# Replacements in a minibinder against a DUF488 protein

The target is a bacterial DUF488 domain-containing protein.

Target sequence: MPIRTRRWNDRRLPGDGLRLLVCRYRPRGVRKSEETWDEWDPDLGPSRALHANVYGKNRPPIPWEEYRERFLAEIAGRRARIEELAARVRAGETITLLCSSACADDAHCHRSLLRELIENAVAG

Starting binder sequence: GKNFSARQVRRLRRIERRLERRYGERGRRAVERFLEEEDEEVIIELFEKMDDEDVEDYIEQYLDN

Structure prediction before any mutation:
């Protein structure tokens, strides 16, 4: 598939193409020379408030369906960026979306939601 | 040694004042450690891509425990 998903600390694989970090927060302690990603776009990650609701900071995590709804509402303001990425894919690029190492369940992660949005934009 | 623009310096001073207000001397020292430990290019990218509150949250990782 032309859109892949991995954790930021997974090694680069052949054919990953553009490795795009979509975390709200850059991983601490990674020197510029040690980055595994080509670009970092925090605006494609969850907002500060939504991030705190998932990772248990100051409160219990919200259910996935609530997170999904809130993330999709937030990302609606980034439609132009989604279309830019879709255009790159239509032009033949592969994009690998990278998120937090703590995100072990790909089906329940914003990178999978982003993949679907970009795939839908590619189709039409 | 960091080479920051005047705008970046003003922003850093504002963030430092806010952290110092909240955490006292610990906040000022956290900013110092952040500047010492992070590459200049990383700091510039953080400033370009994050608002003040997000930068403050990032710097809080450098508070003494």
């Amino acid at each position: 598939m032309p859109i892949r998903t991995r954790r930021w600390n997974d090694r680069r694989l052949p054919g990953d193409g553009l490795r795009l970090l979509v975390c709200r927060y850059r991983p601490r302690g990674v020197r510029k020379s040690e980055e595994t990603w080509d670009e970092w776009d925090p605006d494609l990650g969850p907002s500060r408030a939504l991030h705190a609701n998932v990772y248990g900071k100051n409160r219990p995590p919200i259910p996935w369906e609530e997170y999904r709804e809130r993330f999709l509402a937030e990302i609606a303001g980034r439609r132009a960026r989604i279309e830019e990425l879709a255009a790159r894919v239509r032009a033949g690029e592969t994009i690998t979306l990278l998120c937090s190492s703590a995100c072990a369940d790909d089906a329940h992660c914003h990178r999978s939601l982003l993949r679907e949005l970009i795939e839908n934009a590619v189709a039409g | 040694g960091k080479n920051f623009s005047a705008r970046q310096v003003r922003r850093l001073r504002r963030i430092e004042r806010r952290l110092e207000r909240r955490y006292g001397e610990r906040g000022r020292r956290a900013v110092e450690r952040f500047l010492e430990e992070e590459d200049e290019e990383v700091i510039i990218e953080l400033f370009e891509k994050m608002d003040d509150e997000d930068v403050e949250d990032y710097i809080e990782q450098y508070l003494d425990n």

All structures and binding effects described here come from prediction, not from measurement.

## Alanine 6 to proline, arginine 7 to serine, valine 42 to serine

These binder replacements leave predicted binding about the same. Positions 6 and 7 have no steady target contact before or after. Binder Val42 rests against target Arg26 and Lys32, whereas serine hydrogen-bonds to Arg26 and the Val30 backbone. Binder Tyr58 also gains a hydrogen bond to the target's Pro27 backbone. Polar contacts may offset the lost packing, and the starting design remains the running best.

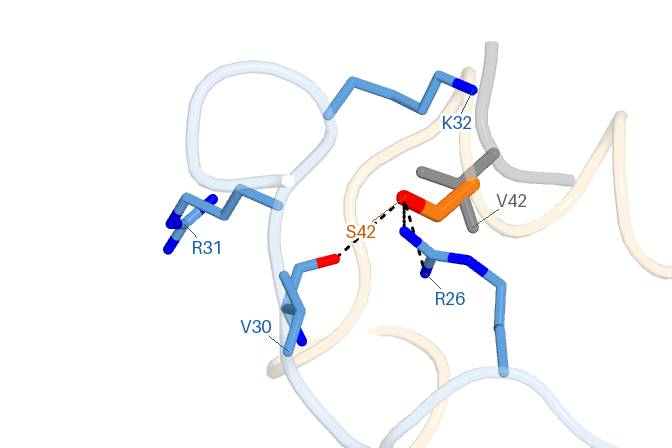
Valine 42 to serine, with the old side chain gray, the new one orange, and target Arg26, Val30 and Lys32 blue. The close-ups each come from a single predicted structure, whose polar contacts are dashed; the discussion ignores those that don't recur across predictions.

## Valine 42 to glutamine, glutamate 45 to isoleucine, aspartate 57 to arginine

The calculation strongly disfavors this mutant and cannot place it reliably. In the running best, binder Glu45 and Asp57 form salt bridges with target Lys32 and Arg48, respectively. Removing both acids, and putting a positive charge near Arg48, probably suits this basic surface poorly.

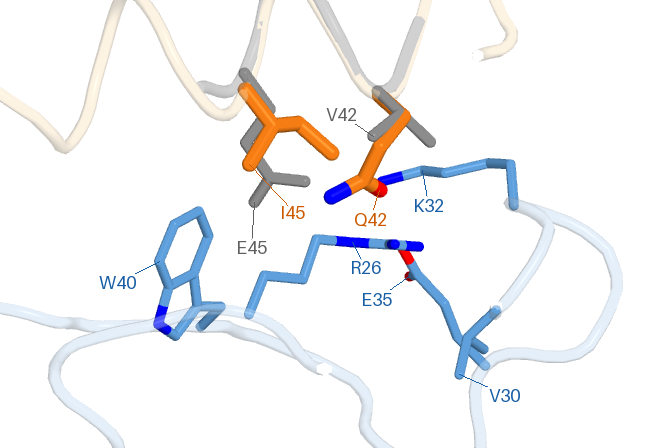
Valine 42 to glutamine and glutamate 45 to isoleucine, overlaid on the earlier pose near target Arg26, Lys32 and Trp40.

## Valine 42 to leucine, methionine 50 to phenylalanine

This pair comes out far behind in the prediction, with an uncertain pose. Binder Met50 normally lies against target Tyr25 and Trp40. Both replacements stay hydrophobic but add bulk, so crowding at either site is a plausible cause.

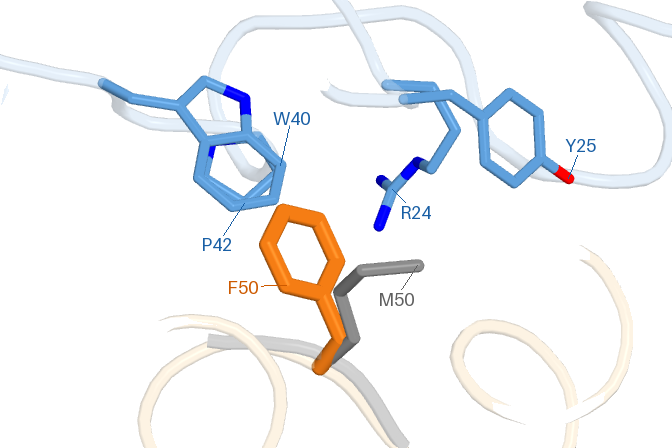
Methionine 50 to phenylalanine, overlaid on the earlier pose near target Tyr25 and Trp40.

## Valine 42 to tryptophan, glutamine 61 to tyrosine

The modelled interaction gets much weaker, and no dependable arrangement emerges. Tryptophan may be too large for valine's place beside target Arg26 and Lys32. Binder Gln61, which contacts target Arg28, changes too, so neither replacement can be blamed alone.

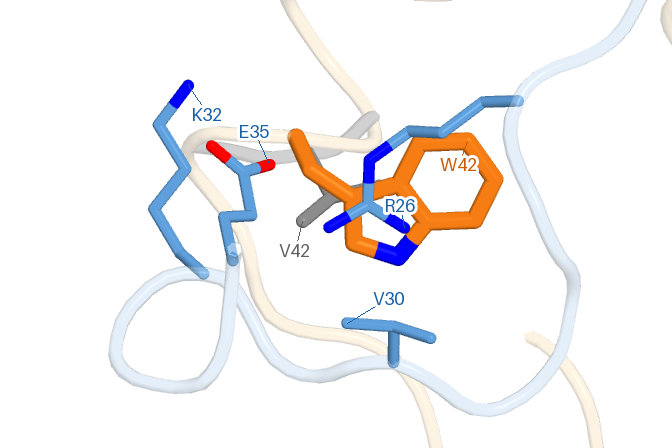
Valine 42 to tryptophan beside target Arg26 and Lys32.

## Leucine 46 to valine, lysine 49 to arginine, glutamate 53 to aspartate

This mutant ties with the running best in the prediction and is not kept. Binder Val46 still touches target Trp40, while Asp53 only grazes target Arg48. Like lysine, binder Arg49 hydrogen-bonds to the Trp40 backbone and lies against Trp40 and Pro42, suggesting that either long, basic side chain serves. Contacts gained and lost elsewhere seem to balance.

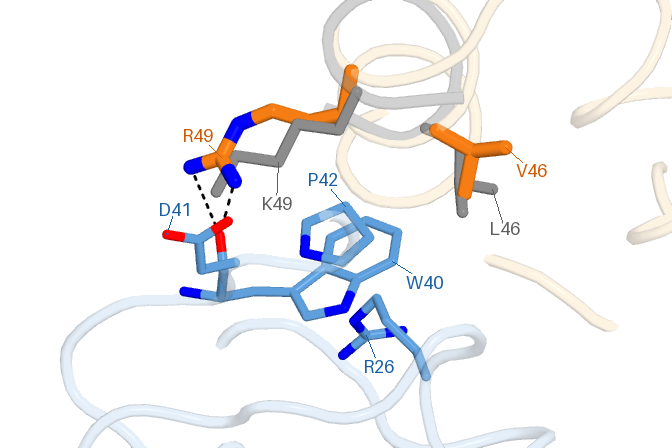
Lysine 49 to arginine and leucine 46 to valine, with target Arg26, Trp40 and Pro42.

## Glutamate 41 to tyrosine, lysine 49 to histidine

The result is a far poorer predicted binder whose position is unresolved. Replacing binder Glu41 removes an acid beside target Lys32. Histidine, shorter than lysine and mostly uncharged, may also fail to reach the target's Trp40 backbone.

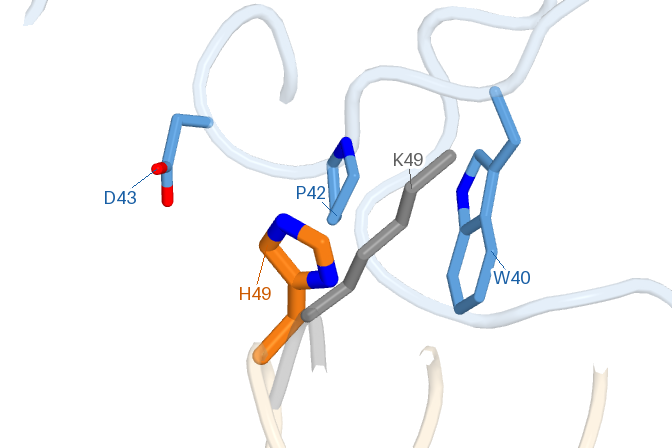
Lysine 49 to histidine near target Trp40 and Pro42.

## Valine 42 to tryptophan, glutamate 45 to lysine

Together these replacements are predicted to destabilize the complex greatly, leaving no trustworthy pose. Lysine at binder position 45 might ease repulsion from target Glu35, but it gives up the salt bridge to target Lys32. The bulky tryptophan is again a possible contributor.

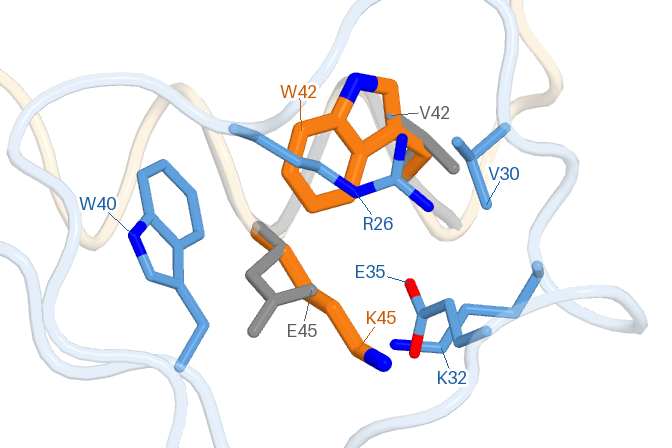
Valine 42 to tryptophan and glutamate 45 to lysine, superimposed on the earlier pose with target Lys32 and Glu35.

## Leucine 46 to glutamine, lysine 49 to glycine

Predicted binding falls sharply, and the new contacts cannot be read with confidence. Both original binder side chains lean on target Trp40. Making one polar and removing the other probably leaves that aromatic ring poorly covered, and glycine may also loosen the binder's third helix.

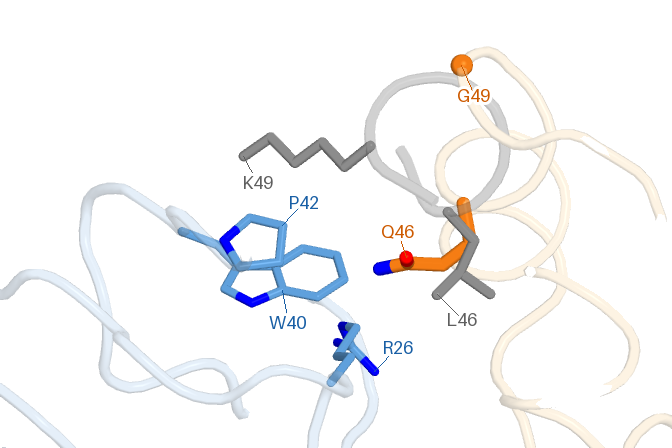
Leucine 46 to glutamine and lysine 49 to glycine near target Trp40 and Pro42.

## Aspartate 57 to proline, tyrosine 58 to phenylalanine, glutamine 61 to methionine

This mutant is heavily disfavored by the calculation, which settles on no clear placement. The original residues, in the binder's fourth helix, meet target Tyr25, Arg26, Arg28 and Arg48. Proline removes the salt bridge to Arg48 and may distort the helix, though its effect is not isolated.

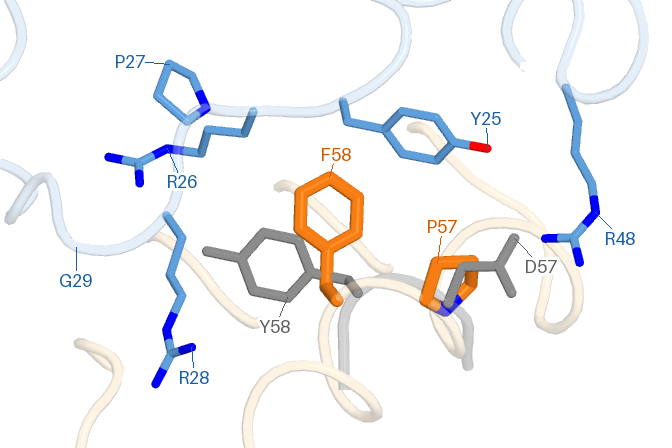
Tyrosine 58 to phenylalanine and aspartate 57 to proline, overlaid on the earlier pose with target Tyr25, Arg26 and Arg48.

## Glutamate 41 to lysine, lysine 49 to tryptophan, aspartate 57 to glutamate

The modelled interaction becomes far weaker and its geometry doubtful. Binder position 57 keeps its charge, but Lys41 could repel target Lys32, and a rigid tryptophan may not reproduce lysine's hydrogen bond to the target's Trp40 backbone.

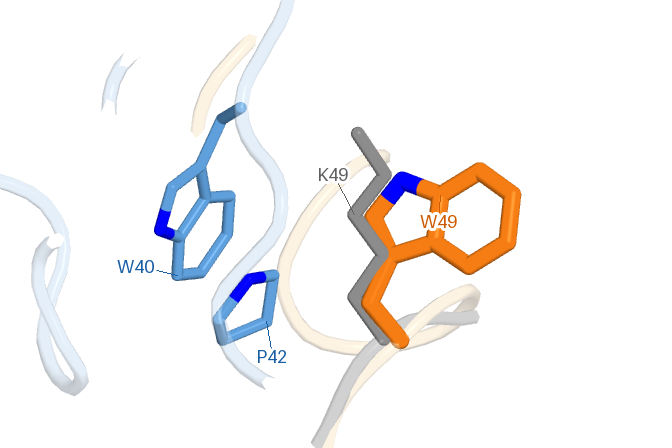
Lysine 49 to tryptophan, superimposed on the earlier pose beside target Trp40 and Pro42.

## Glutamate 38 to methionine, lysine 49 to proline, glutamine 61 to glutamate

The prediction puts this mutant far behind, without a reliable pose. Binder Glu38 only brushes target Arg28 and Gly29 in the running best. Proline at 49 is a likelier culprit, since it removes a side chain engaging target Trp40 and tends to break helices.

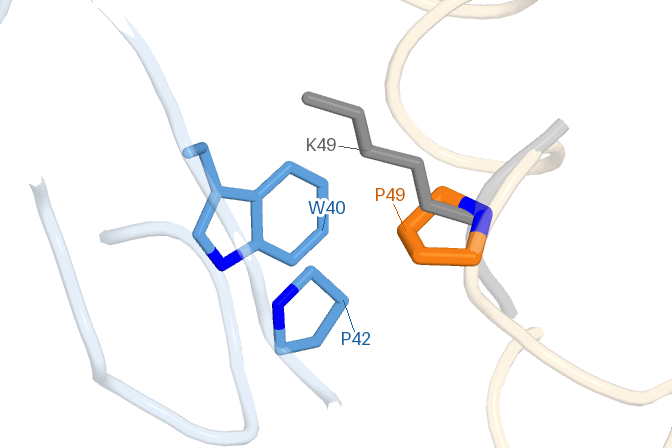
Lysine 49 to proline, overlaid on the earlier pose beside target Trp40 and Pro42.

## Aspartate 39 to tyrosine, glutamine 61 to glutamate

This is a poorer predicted binder, and its placement is uncertain. Binder Asp39, in a loop, forms a salt bridge with target Arg31 and a hydrogen bond to the Lys32 backbone. Losing that aspartate may outweigh any attraction between the new Glu61 and target Arg28.

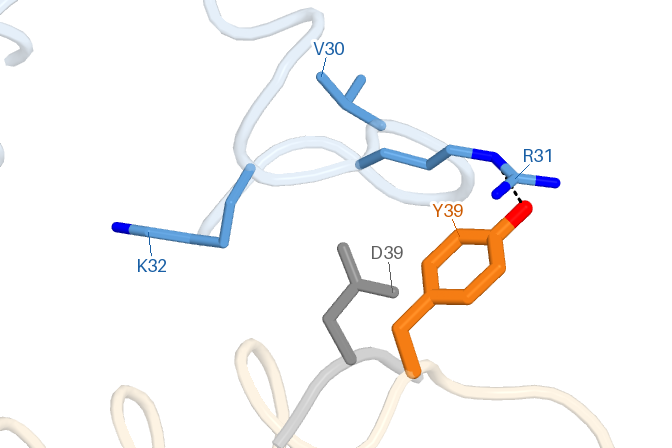
Aspartate 39 to tyrosine near target Arg31 and Lys32.

## Lysine 49 to phenylalanine, methionine 50 to lysine, tyrosine 62 to glutamate

A large destabilization of the complex is predicted, with no convincing pose. The binder gives up the Lys49 side chain at target Trp40 and the Tyr62 ring against target Arg28. A charge at binder position 50 may also sit badly where methionine meets target Tyr25 and Trp40. The starting design is still the running best.

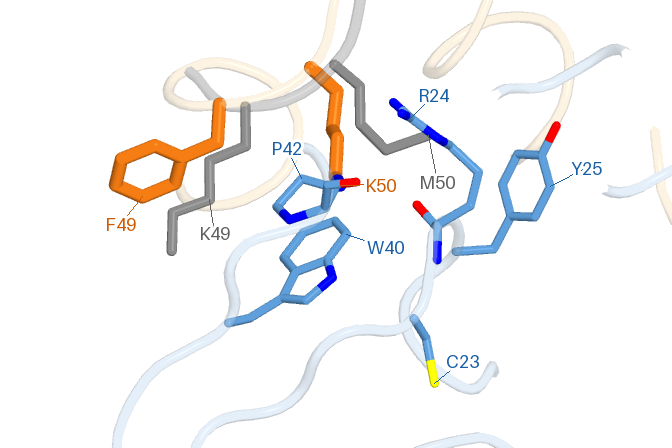
Lysine 49 to phenylalanine and methionine 50 to lysine, overlaid on the earlier pose with target Tyr25, Trp40 and Pro42.

## Glutamate 37 to lysine, leucine 46 to methionine

The modelled interaction gets stronger, and this mutant becomes the running best. Binder Met46 keeps leucine's contact with target Trp40 and also reaches Arg26, perhaps because it is longer and unbranched. Binder Tyr58 gains packing against target Arg28, and binder Asn65 gains hydrogen bonding to it. The new Lys37 brings a like charge near that arginine, so methionine seems the likelier source of the gain, but neither replacement is tested alone.

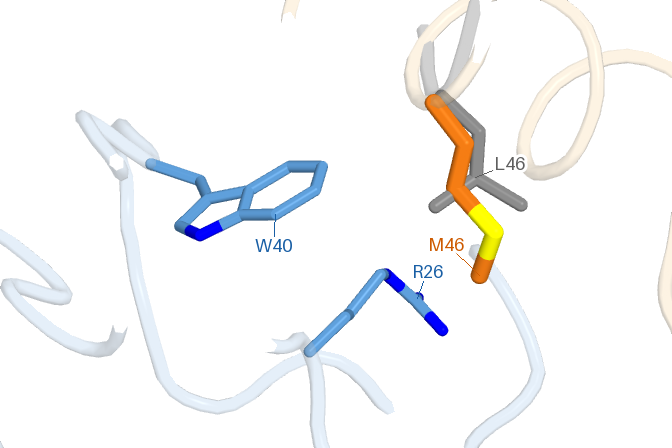
Leucine 46 to methionine with target Arg26 and Trp40.

## Glutamate 53 to aspartate, glutamine 61 to methionine

The calculation finds little difference from the new running best, so neither replacement is kept. Binder Asp53 still touches target Arg48, though binder Met50 loses contact with target Tyr25. Binder Met61 preserves the packing and hydrogen bond to target Arg28; that bond uses the binder's backbone and so does not require glutamine.

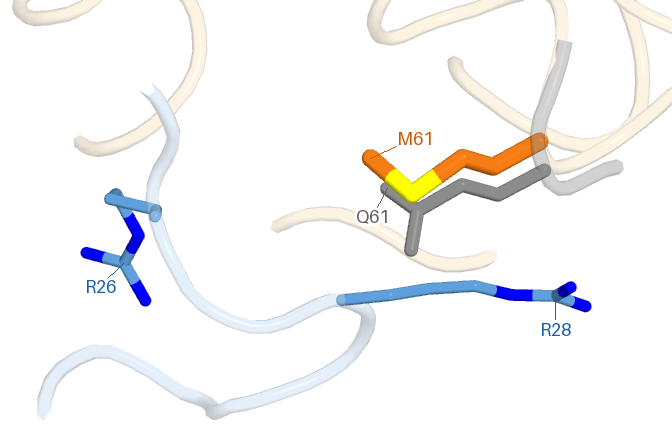
Glutamine 61 to methionine near target Arg26 and Arg28.

## Glutamate 45 to lysine, asparagine 65 to aspartate

This pair makes a much poorer predicted binder with an ill-defined pose. An acid replacing binder Asn65 should be compatible with neighboring target Arg28. Suspicion therefore falls on binder position 45, where attraction to target Lys32 would turn into repulsion.

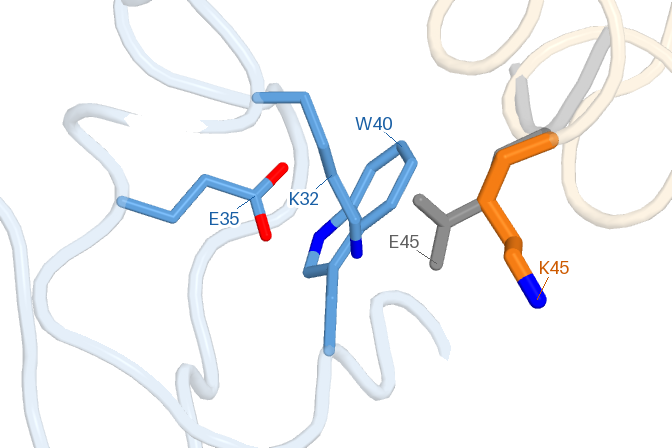
Glutamate 45 to lysine with target Lys32, Glu35 and Trp40.

## Valine 42 to serine, tyrosine 58 to glutamine, glutamine 61 to methionine

This mutant comes out ahead in the prediction and becomes the running best. Binder Ser42 hydrogen-bonds to target Arg26, and binder Glu38 gains a salt bridge to it. Binder Gln58 hydrogen-bonds to the Arg26 backbone, giving up tyrosine's contacts with target Tyr25, Arg28 and Gly29, while binder Met61 lies against Tyr25 and Arg28. Ser42 and Met61 each appear in an earlier neutral mutant, so the gain may come from Gln58 or from the combination.

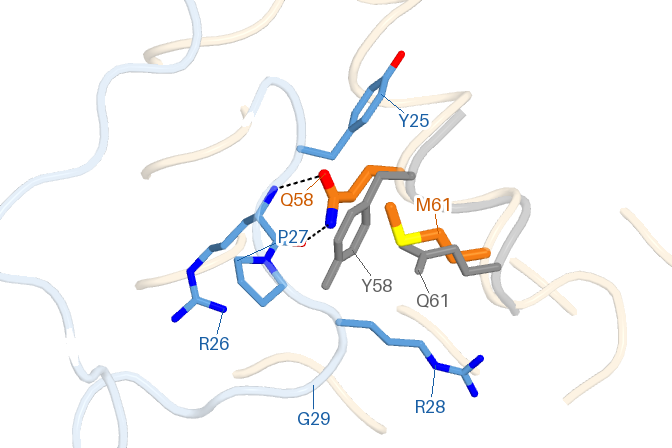
Tyrosine 58 to glutamine and glutamine 61 to methionine with target Tyr25, Arg26 and Arg28.

## What this target wants from a binder

The best design overall carries Lys37, Ser42, Met46, Gln58 and Met61. It is a far better predicted binder than the start, with a confidently modelled interface.

Final sequence: GKNFSARQVRRLRRIERRLERRYGERGRRAVERFLEKEDEESIIEMFEKMDDEDVEDQIEMYLDN

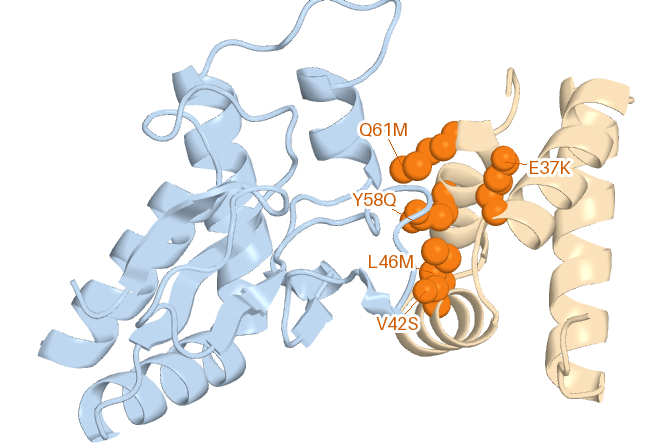
The final complex, with the target pale blue, the binder pale orange and the changed side chains as orange spheres.

The predictions favor acids facing this basic surface: binder Glu38, Glu45, Asp54 and Asp57 pair with target Arg26, Lys32, Arg24 and Arg48, respectively. Around target Trp40, they favor flexible, hydrophobic methionines at binder positions 46 and 50, with lysine or arginine at 49. Target Arg26 appears to suit hydrogen-bonding partners, serine at 42 and glutamine at 58, while binder Met61, Tyr62 and Asn65 engage target Arg28.

The calculation disfavors mutants with residues larger than valine at binder position 42, without the acids at 39, 41, 45 or 57, or with a ring or glycine at 49, as well as those with proline in the contacting helices. Because the replacements all come in groups, these preferences for single positions remain inferences.